The target is an XRE family transcriptional regulator from Alphaproteobacteria: MDIPSPEELVFKIEAFIARHEMAETRFGRDAVRDPNLLSDLRAGQRLPGLTKLNRIADFMRQKDAVLDAPVHADSVTTAGVAAS

We start from this nanobody, numbered sequentially rather than by an antibody scheme: QVQLQESGGGLVEAGGSLRLSCLGSGLISSLDRLGWFRQAPGKEREFVASIALYSSSTNYADSVKGRFTISRDNAKNTVYLQMSSLKPEDTAVYYCAGGGRGSGIVWGQGTQVTVSS

Predicted structure:
Amino acid sequence: MDIPSPEELVFKIEAFIARHEMAETRFGRDAVRDPNLLSDLRAGQRLPGLTKLNRIADFMRQKDAVLDAPVHADSVTTAGVAAS
Amino acid sequence: QVQLQESGGGLVEAGGSLRLSCLGSGLISSLDRLGWFRQAPGKEREFVASIALYSSSTNYADSVKGRFTISRDNAKNTVYLQMSSLKPEDTAVYYCAGGGRGSGIVWGQGTQVTVSS
Repeated sequence: MDIPSPEELVFKIEAFIARHEMAETRFGRDAVRDPNLLSDLRAGQRLPGLTKLNRIADFMRQKDAVLDAPVHADSVTTAGVAAS
Repeated sequence: QVQLQESGGGLVEAGGSLRLSCLGSGLISSLDRLGWFRQAPGKEREFVASIALYSSSTNYADSVKGRFTISRDNAKNTVYLQMSSLKPEDTAVYYCAGGGRGSGIVWGQGTQVTVSS
């Protein structure tokens, strides 16, 4: 597993925030209990410690897994997707 | 599988302008954000600019604010970096970057920008 640069970490988190329609302060609060996480990363340009990095990675993985969960036939198959 | 291809690099005099293009192919819908990084010889790769694909929200490094503009042509799956007031310190290989689902960043092969004094 590659350790990203601080700027790469911000870029990845910004992509995550976009797909989850999440505020960046909410991301920091939920992932590491720090609503200023992204603003501090941009200002300081250094990685958080390894514990915080692991919590960020775990939070992102957990939220993406929920987003990727399969949808049952009642909600997807009868919607217009299956007709086309 | 997403592939990114940069174009538009070259040699330009200080004070000049260039426009870089990043053409995406493959499963572009898997990306949420596109951006540009650059790497000068002997330096670490650094962030330049990014744009969210759904909201068009942009972000810029302080060193390029007011000089560079990122934009997107949704119809062509292309992201642009308009560079103006170029300085010799902007000399670098410029990489297109894609962020989406999955564990990593998708990188292009890079395009050389050289700003002569």

Nothing here is measured in the lab; every structure and binding effect is a computational prediction.

Our first design makes two mutations in CDR3, A97G and G100T. The binder's A97 rests against target F11, and the backbone of G100 hydrogen-bonds to target R19. The pair is predicted to impair binding, so we keep the starting design. No reliable pose emerges, though losing the alanine's methyl group may leave a gap beside the aromatic ring.

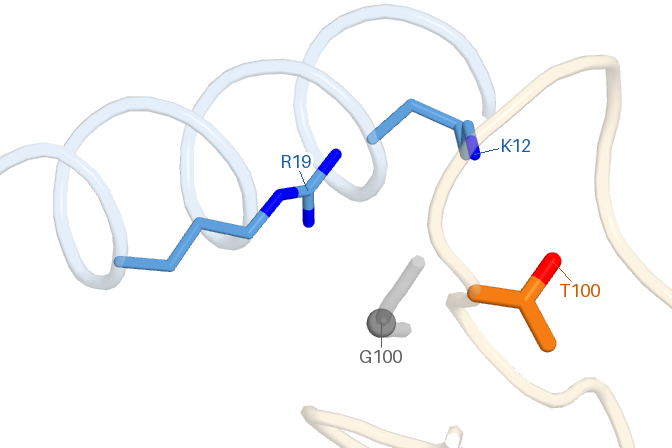
Here is G100T near target K12 and R19, with the old side chain in gray, the new one in orange and the target's residues in blue. Here and below, any dashes link polar atoms that lie close in one sampled model; the text counts only contacts that most of the models share.

Now take S50N, N59T, A97V and I105P. The binder's S50, A97 and I105 all touch target F11, I105 also meets target E8 and K12, and N59 hydrogen-bonds to target E14. This design scores far below the start, and its placement is uncertain. Larger residues may crowd F11, while proline, lacking a backbone NH, could distort CDR3.

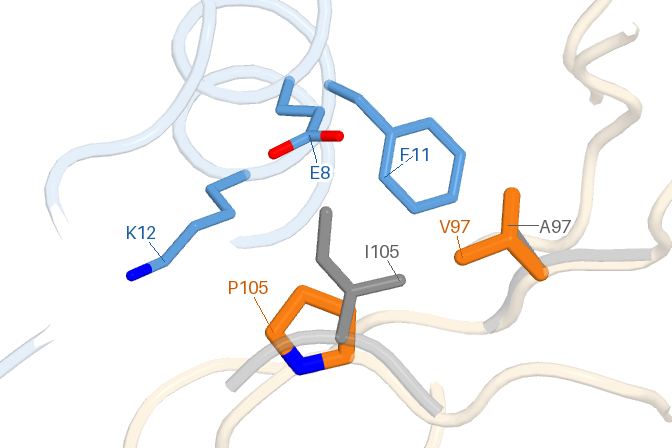
I105P and A97V are laid onto the earlier pose, beside target E8, F11 and K12.

Next come D32Y and S50G. In CDR1, D32 lies against target A15 and forms a salt bridge with target R19; in CDR2, S50 touches target F11. The result scores below the start. We have no dependable pose, but tyrosine cannot supply the negative charge that pairs with the arginine.

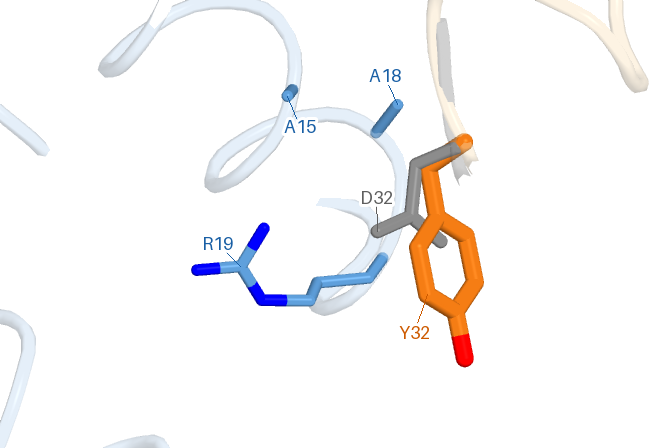
D32Y is shown with target A15, A18 and R19.

What about R33L, G100A and S103Y? The binder's R33 lies across target F11, E14 and A15, making a salt bridge with E14, while G100 and S103 make backbone hydrogen bonds to target R19 and K12, respectively. These mutations are predicted to improve binding, giving a new best design so far.

L33 covers the same residues without the salt bridge, A100 only grazes R19, and Y103 finds no steady partner. Elsewhere, binder F47 gains contact with F11, and binder S50 hydrogen-bonds to E14. Leucine plausibly suits the nonpolar patch of F11 and A15, but we cannot separate its effect from the others. All three go forward.

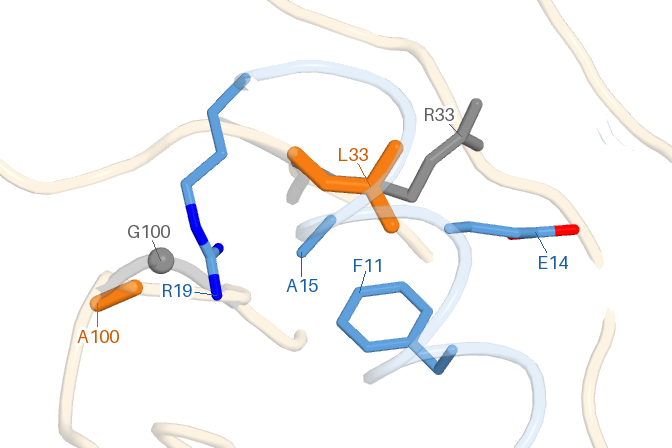
R33L and G100A appear with target F11, E14, A15 and R19.

On that background we try D32G and G35S. D32 holds the salt bridge to target R19, and G35 just brushes target F11. The design scores far below the best design so far, with no convincing pose. Losing the charge pair is a plausible cause, although a serine near F11 could also interfere.

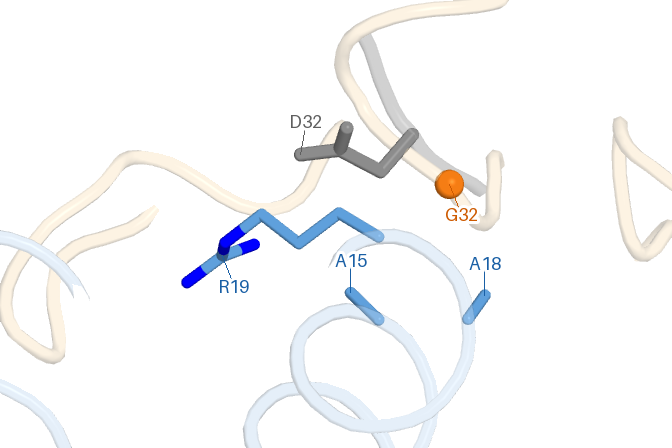
We see D32G beside target A15, A18 and R19.

Consider L33R with R101G. L33 covers target F11, E14 and A15, while R101 lies against target R19, despite their like charges, and forms a salt bridge with target D68. This is predicted to impair binding severely, and the pose is unresolved. The starting design accommodates R33, so I suspect the lost bridge to D68 contributes.

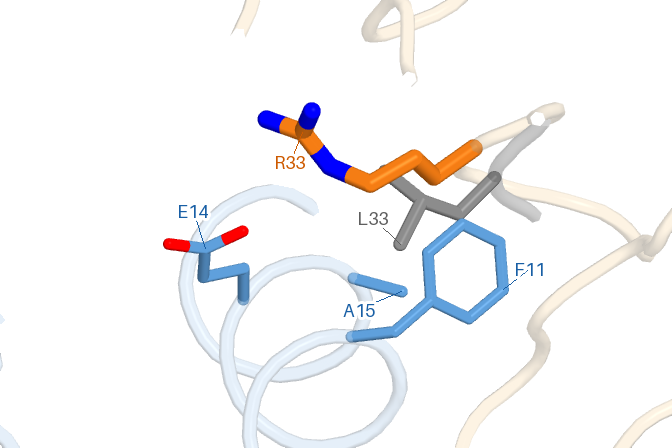
L33R is drawn with target F11, E14 and A15.

Here we introduce four aromatic residues: L33Y, N59Y, G99Y and G104W. L33 sits on the target's F11 patch, N59 hydrogen-bonds to target E14, G99 skims target F11 and A15, and G104 skims target K12. The combination scores far below the best design so far and cannot be placed reliably. Perhaps there is too little room for so many rings.

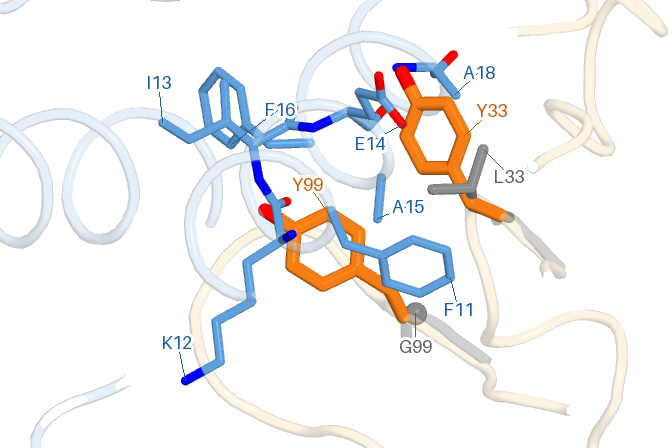
L33Y and G99Y are overlaid on the earlier pose, near target residues including F11, E14 and A15.

Another design combines G35M, S50W, A97S and R101W. The first three positions border target F11, G35 only lightly; S50 also hydrogen-bonds to target E14, and R101 pairs with target D68. The mutations are predicted to impair binding greatly. Without a trustworthy pose, we can only infer crowding around F11 and a cost for removing the positive charge.

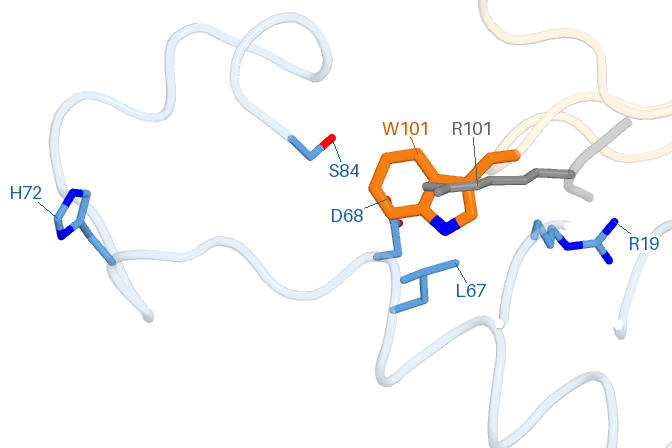
R101W is shown with target residues including R19, L67 and D68.

Now look at A97G and G104D. A97 touches target F11, and G104 lies at the edge of target K12. This design scores below the best design so far. G97 hardly reaches F11, and D104, which you might expect to pair with the lysine, sits near target D2. Binder F37 also loses target E7, and binder S50 loses its bond to target E14. Looser packing and charge repulsion could both contribute.

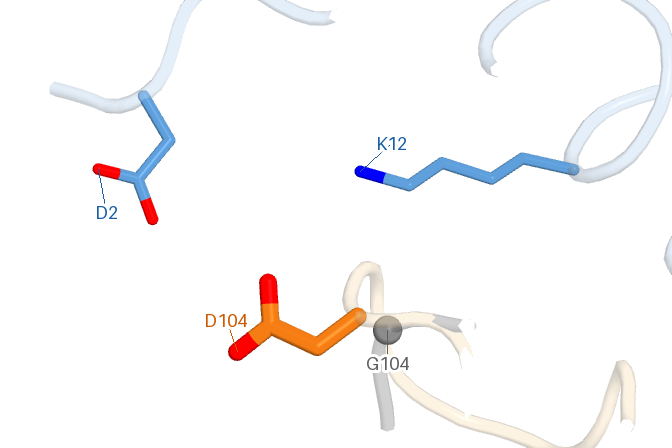
G104D appears with target D2 and K12.

We turn to L33F, Y54R and G104E. L33 contacts target F11, E14 and A15, whereas Y54 and G104 only brush target E21 and K12, respectively. Together they are predicted to impair binding sharply, leaving no clear pose. Phenylalanine may be too bulky at 33, and an acid at 104 may again meet target D2.

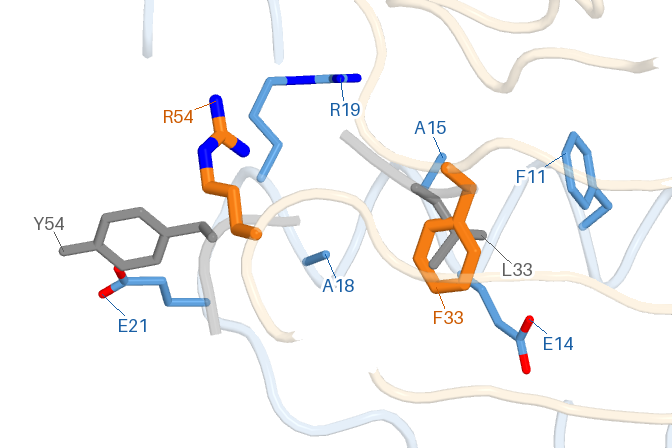
L33F and Y54R are shown with target residues including F11, E14, A15 and E21.

Suppose we make Y54N and G104T, at those same light contacts with target E21 and K12. This scores above the best design so far, and we carry both forward. N54 hydrogen-bonds to the backbone of target A18, T104 still only grazes K12, and binder Y103 now rests on target M60. The gain may come from the amide's new bond, from CDR3 settling against the methionine, or both.

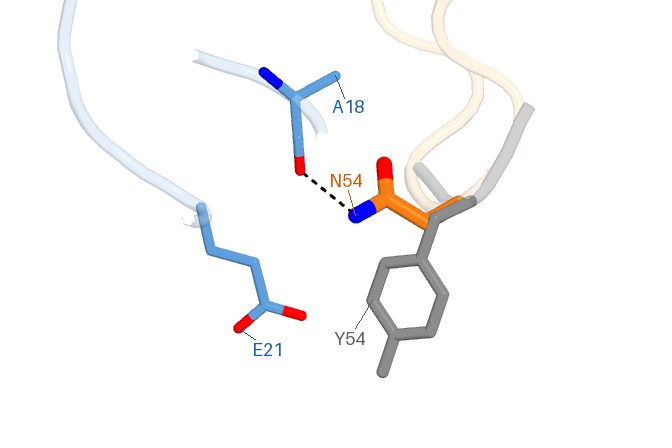
Y54N is drawn beside target A18 and E21.

From there we try L34T, S50K, G98A and Y103T. S50 contacts target F11, L34 and G98 scarcely reach it, and Y103 leans on target M60. The design scores far below its parent, and its pose is uncertain. Threonine probably lacks tyrosine's reach, and a long, charged lysine may fit poorly beside F11.

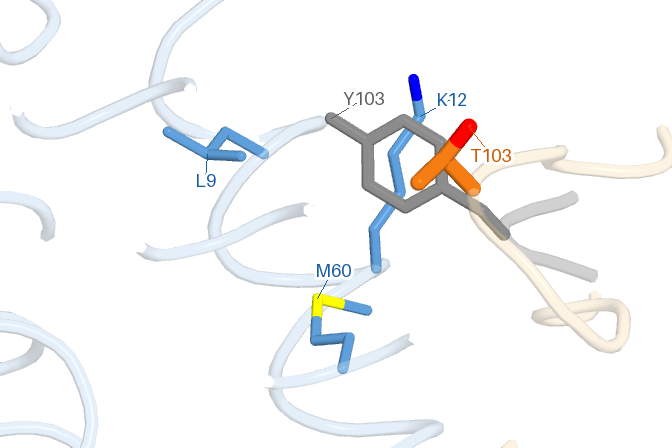
Y103T appears with target L9, K12 and M60.

The next set is D32S, A97W, R101D and Y103D. D32 and R101 form salt bridges with target R19 and D68, while A97 touches target F11 and Y103 touches target M60. These mutations are predicted to impair binding heavily. No firm pose results, but the chemistry suggests several costs: both charge pairs disappear, an acid would face D68, and tryptophan would need much more room than alanine.

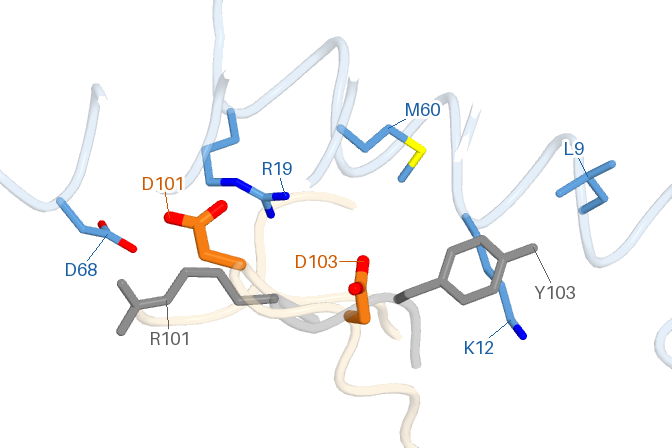
Y103D and R101D are laid onto the earlier pose, with target L9, K12, R19, M60 and D68.

How about D32E, S50G and N54Q? D32 pairs with target R19, S50 touches target F11, and N54 bonds to the backbone of target A18. This scores far below the best design so far, without a reliable pose. Two mutations keep their functional group but add a methylene, so those polar contacts may depend on length; trimming S50 could matter too.

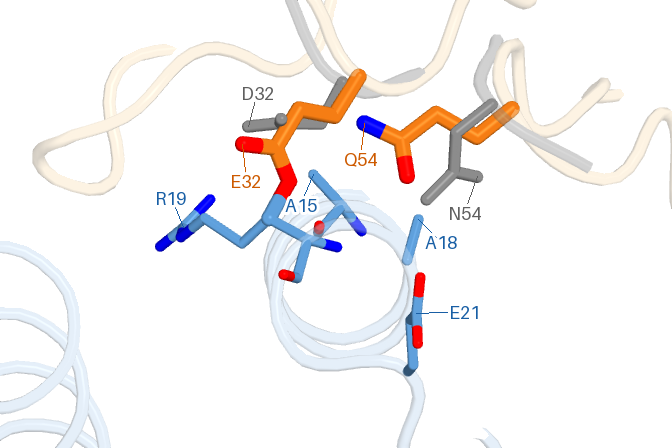
D32E and N54Q are shown with target A15, A18, R19 and E21.

We also pair D32E with I105N. D32 is the partner of target R19, and I105 nestles among target E8, F11 and K12. The pair is predicted to impair binding strongly, and the placement is doubtful. Polar asparagine probably replaces isoleucine poorly against the ring, so we cannot assign the loss to the longer acid alone.

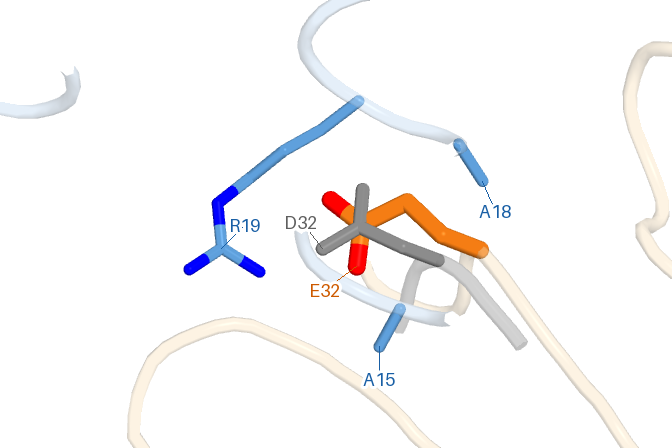
D32E is drawn near target A15, A18 and R19.

Now come S50R, N54Y and G99W. S50 meets target F11, N54 bonds to target A18, and G99 lightly touches target F11 and A15. The design scores far below the best design so far, with no settled pose. Earlier designs accommodate Y54, which makes crowding by arginine or tryptophan the likelier explanation.

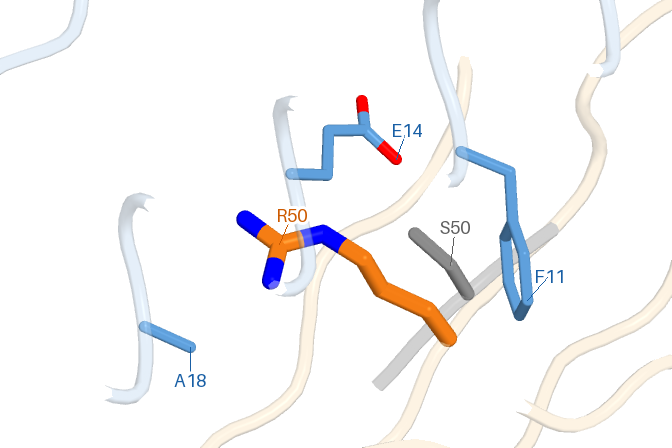
S50R appears beside target F11, E14 and A18.

Take A52L, L53R and S56G in CDR2, with G102S in CDR3. A52 just grazes target A18, and the other three have no consistent target contact. This design is predicted to improve binding greatly, and all four mutations enter the best design so far.

S102 makes a backbone hydrogen bond to target D64, and binder Y103 gains contact with target A57. L52 still only grazes A18, and R53 and G56 have no steady partners. Meanwhile, binder F47 leaves target F11, and binder N54 loses its bond to A18. Replacing a flexible glycine may steady CDR3 against the helix bearing A57 and D64. The CDR2 mutations may help too, though their contacts don't show how.

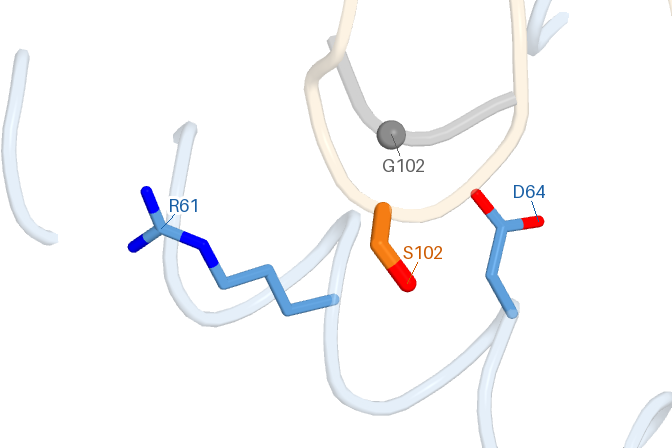
G102S is shown with target R61 and D64.

On this background we make L34V, G99V and Y103G. L34 brushes target F11, and G99 brushes target F11, A15 and R19. Y103 now lies among target L9, K12, A57, M60 and R61, with a backbone hydrogen bond to K12. The result scores far below the best design so far.

V34 still just brushes F11, V99 fits against F11 and A15, and binder F47 regains F11. But G103 only skims K12 and R19, and binder R101 loses its packing with target R19 and D64. The added contacts apparently cannot make up for those lost.

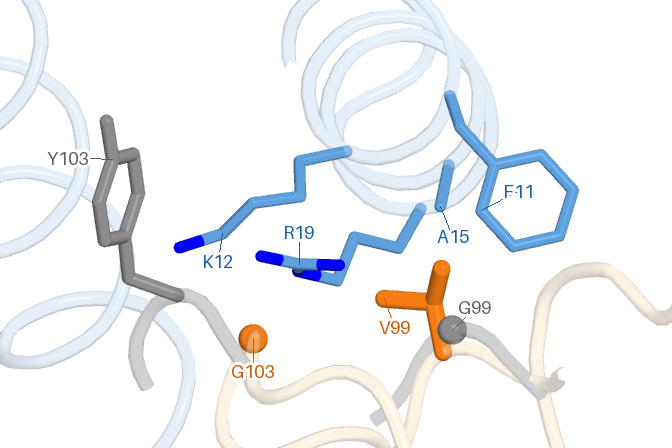
Y103G and G99V appear with target F11, K12, A15 and R19, the old binder laid onto the new pose.

Then we try G99S, Y103A and T104W. G99 skims the target's F11 patch, Y103 spans the space between target L9 and M60, and T104 grazes target K12. These mutations are predicted to impair binding substantially, so none is kept.

S99 meets F11, W104 reaches target P4, and A103 retains the backbone bond to K12. Binder L52 settles against target A18, and binder N59 and A100 gain hydrogen bonds to target E14 and K12. Yet the tyrosine's packing is gone, as is the bond from binder S102 to target D64, and those losses seem to outweigh the gains.

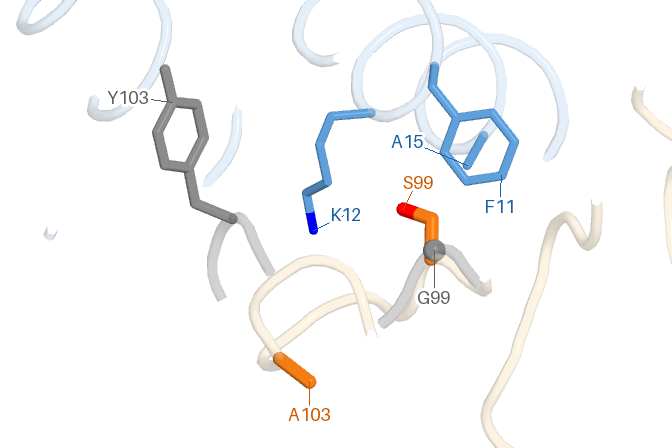
Y103A and G99S appear with target F11, K12 and A15, the old binder laid onto the new pose.

The best design overall therefore carries R33L, A52L, L53R, Y54N, S56G, G100A, G102S, S103Y and G104T. It scores far above the start, with a confidently predicted interface.

Here is its sequence: QVQLQESGGGLVEAGGSLRLSCLGSGLISSLDLLGWFRQAPGKEREFVASILRNSGSTNYADSVKGRFTISRDNAKNTVYLQMSSLKPEDTAVYYCAGGARSYTIVWGQGTQVTVSS

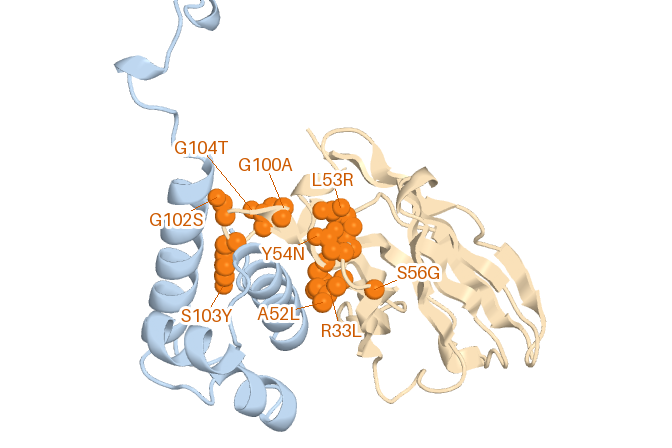
The whole complex shows the target in pale blue and the binder in pale orange, with side chains that differ from the start as orange spheres.

So what does this target want? The predictions favor a snug, mostly nonpolar surround for target F11, built from binder L33, F37 and I105, with small residues at 50 and 97. In the framework, F47 meets target E7, and W107 meets target E8. They also favor matched charges: binder D32 with target R19, binder R45 with target E8, and binder R101 with target D68. In CDR3, they favor tyrosine at 103, reaching target L9, K12, A57, M60 and R61, and small residues at 100 and 102 making backbone bonds to target R19 and D64.

The predictions disfavor designs that replace D32 or R101, shrink Y103, put an acid at 104, or push bulky side chains toward target F11 from 50, 97 or 99. Because every design changes several residues at once, each of these preferences remains an inference from combinations.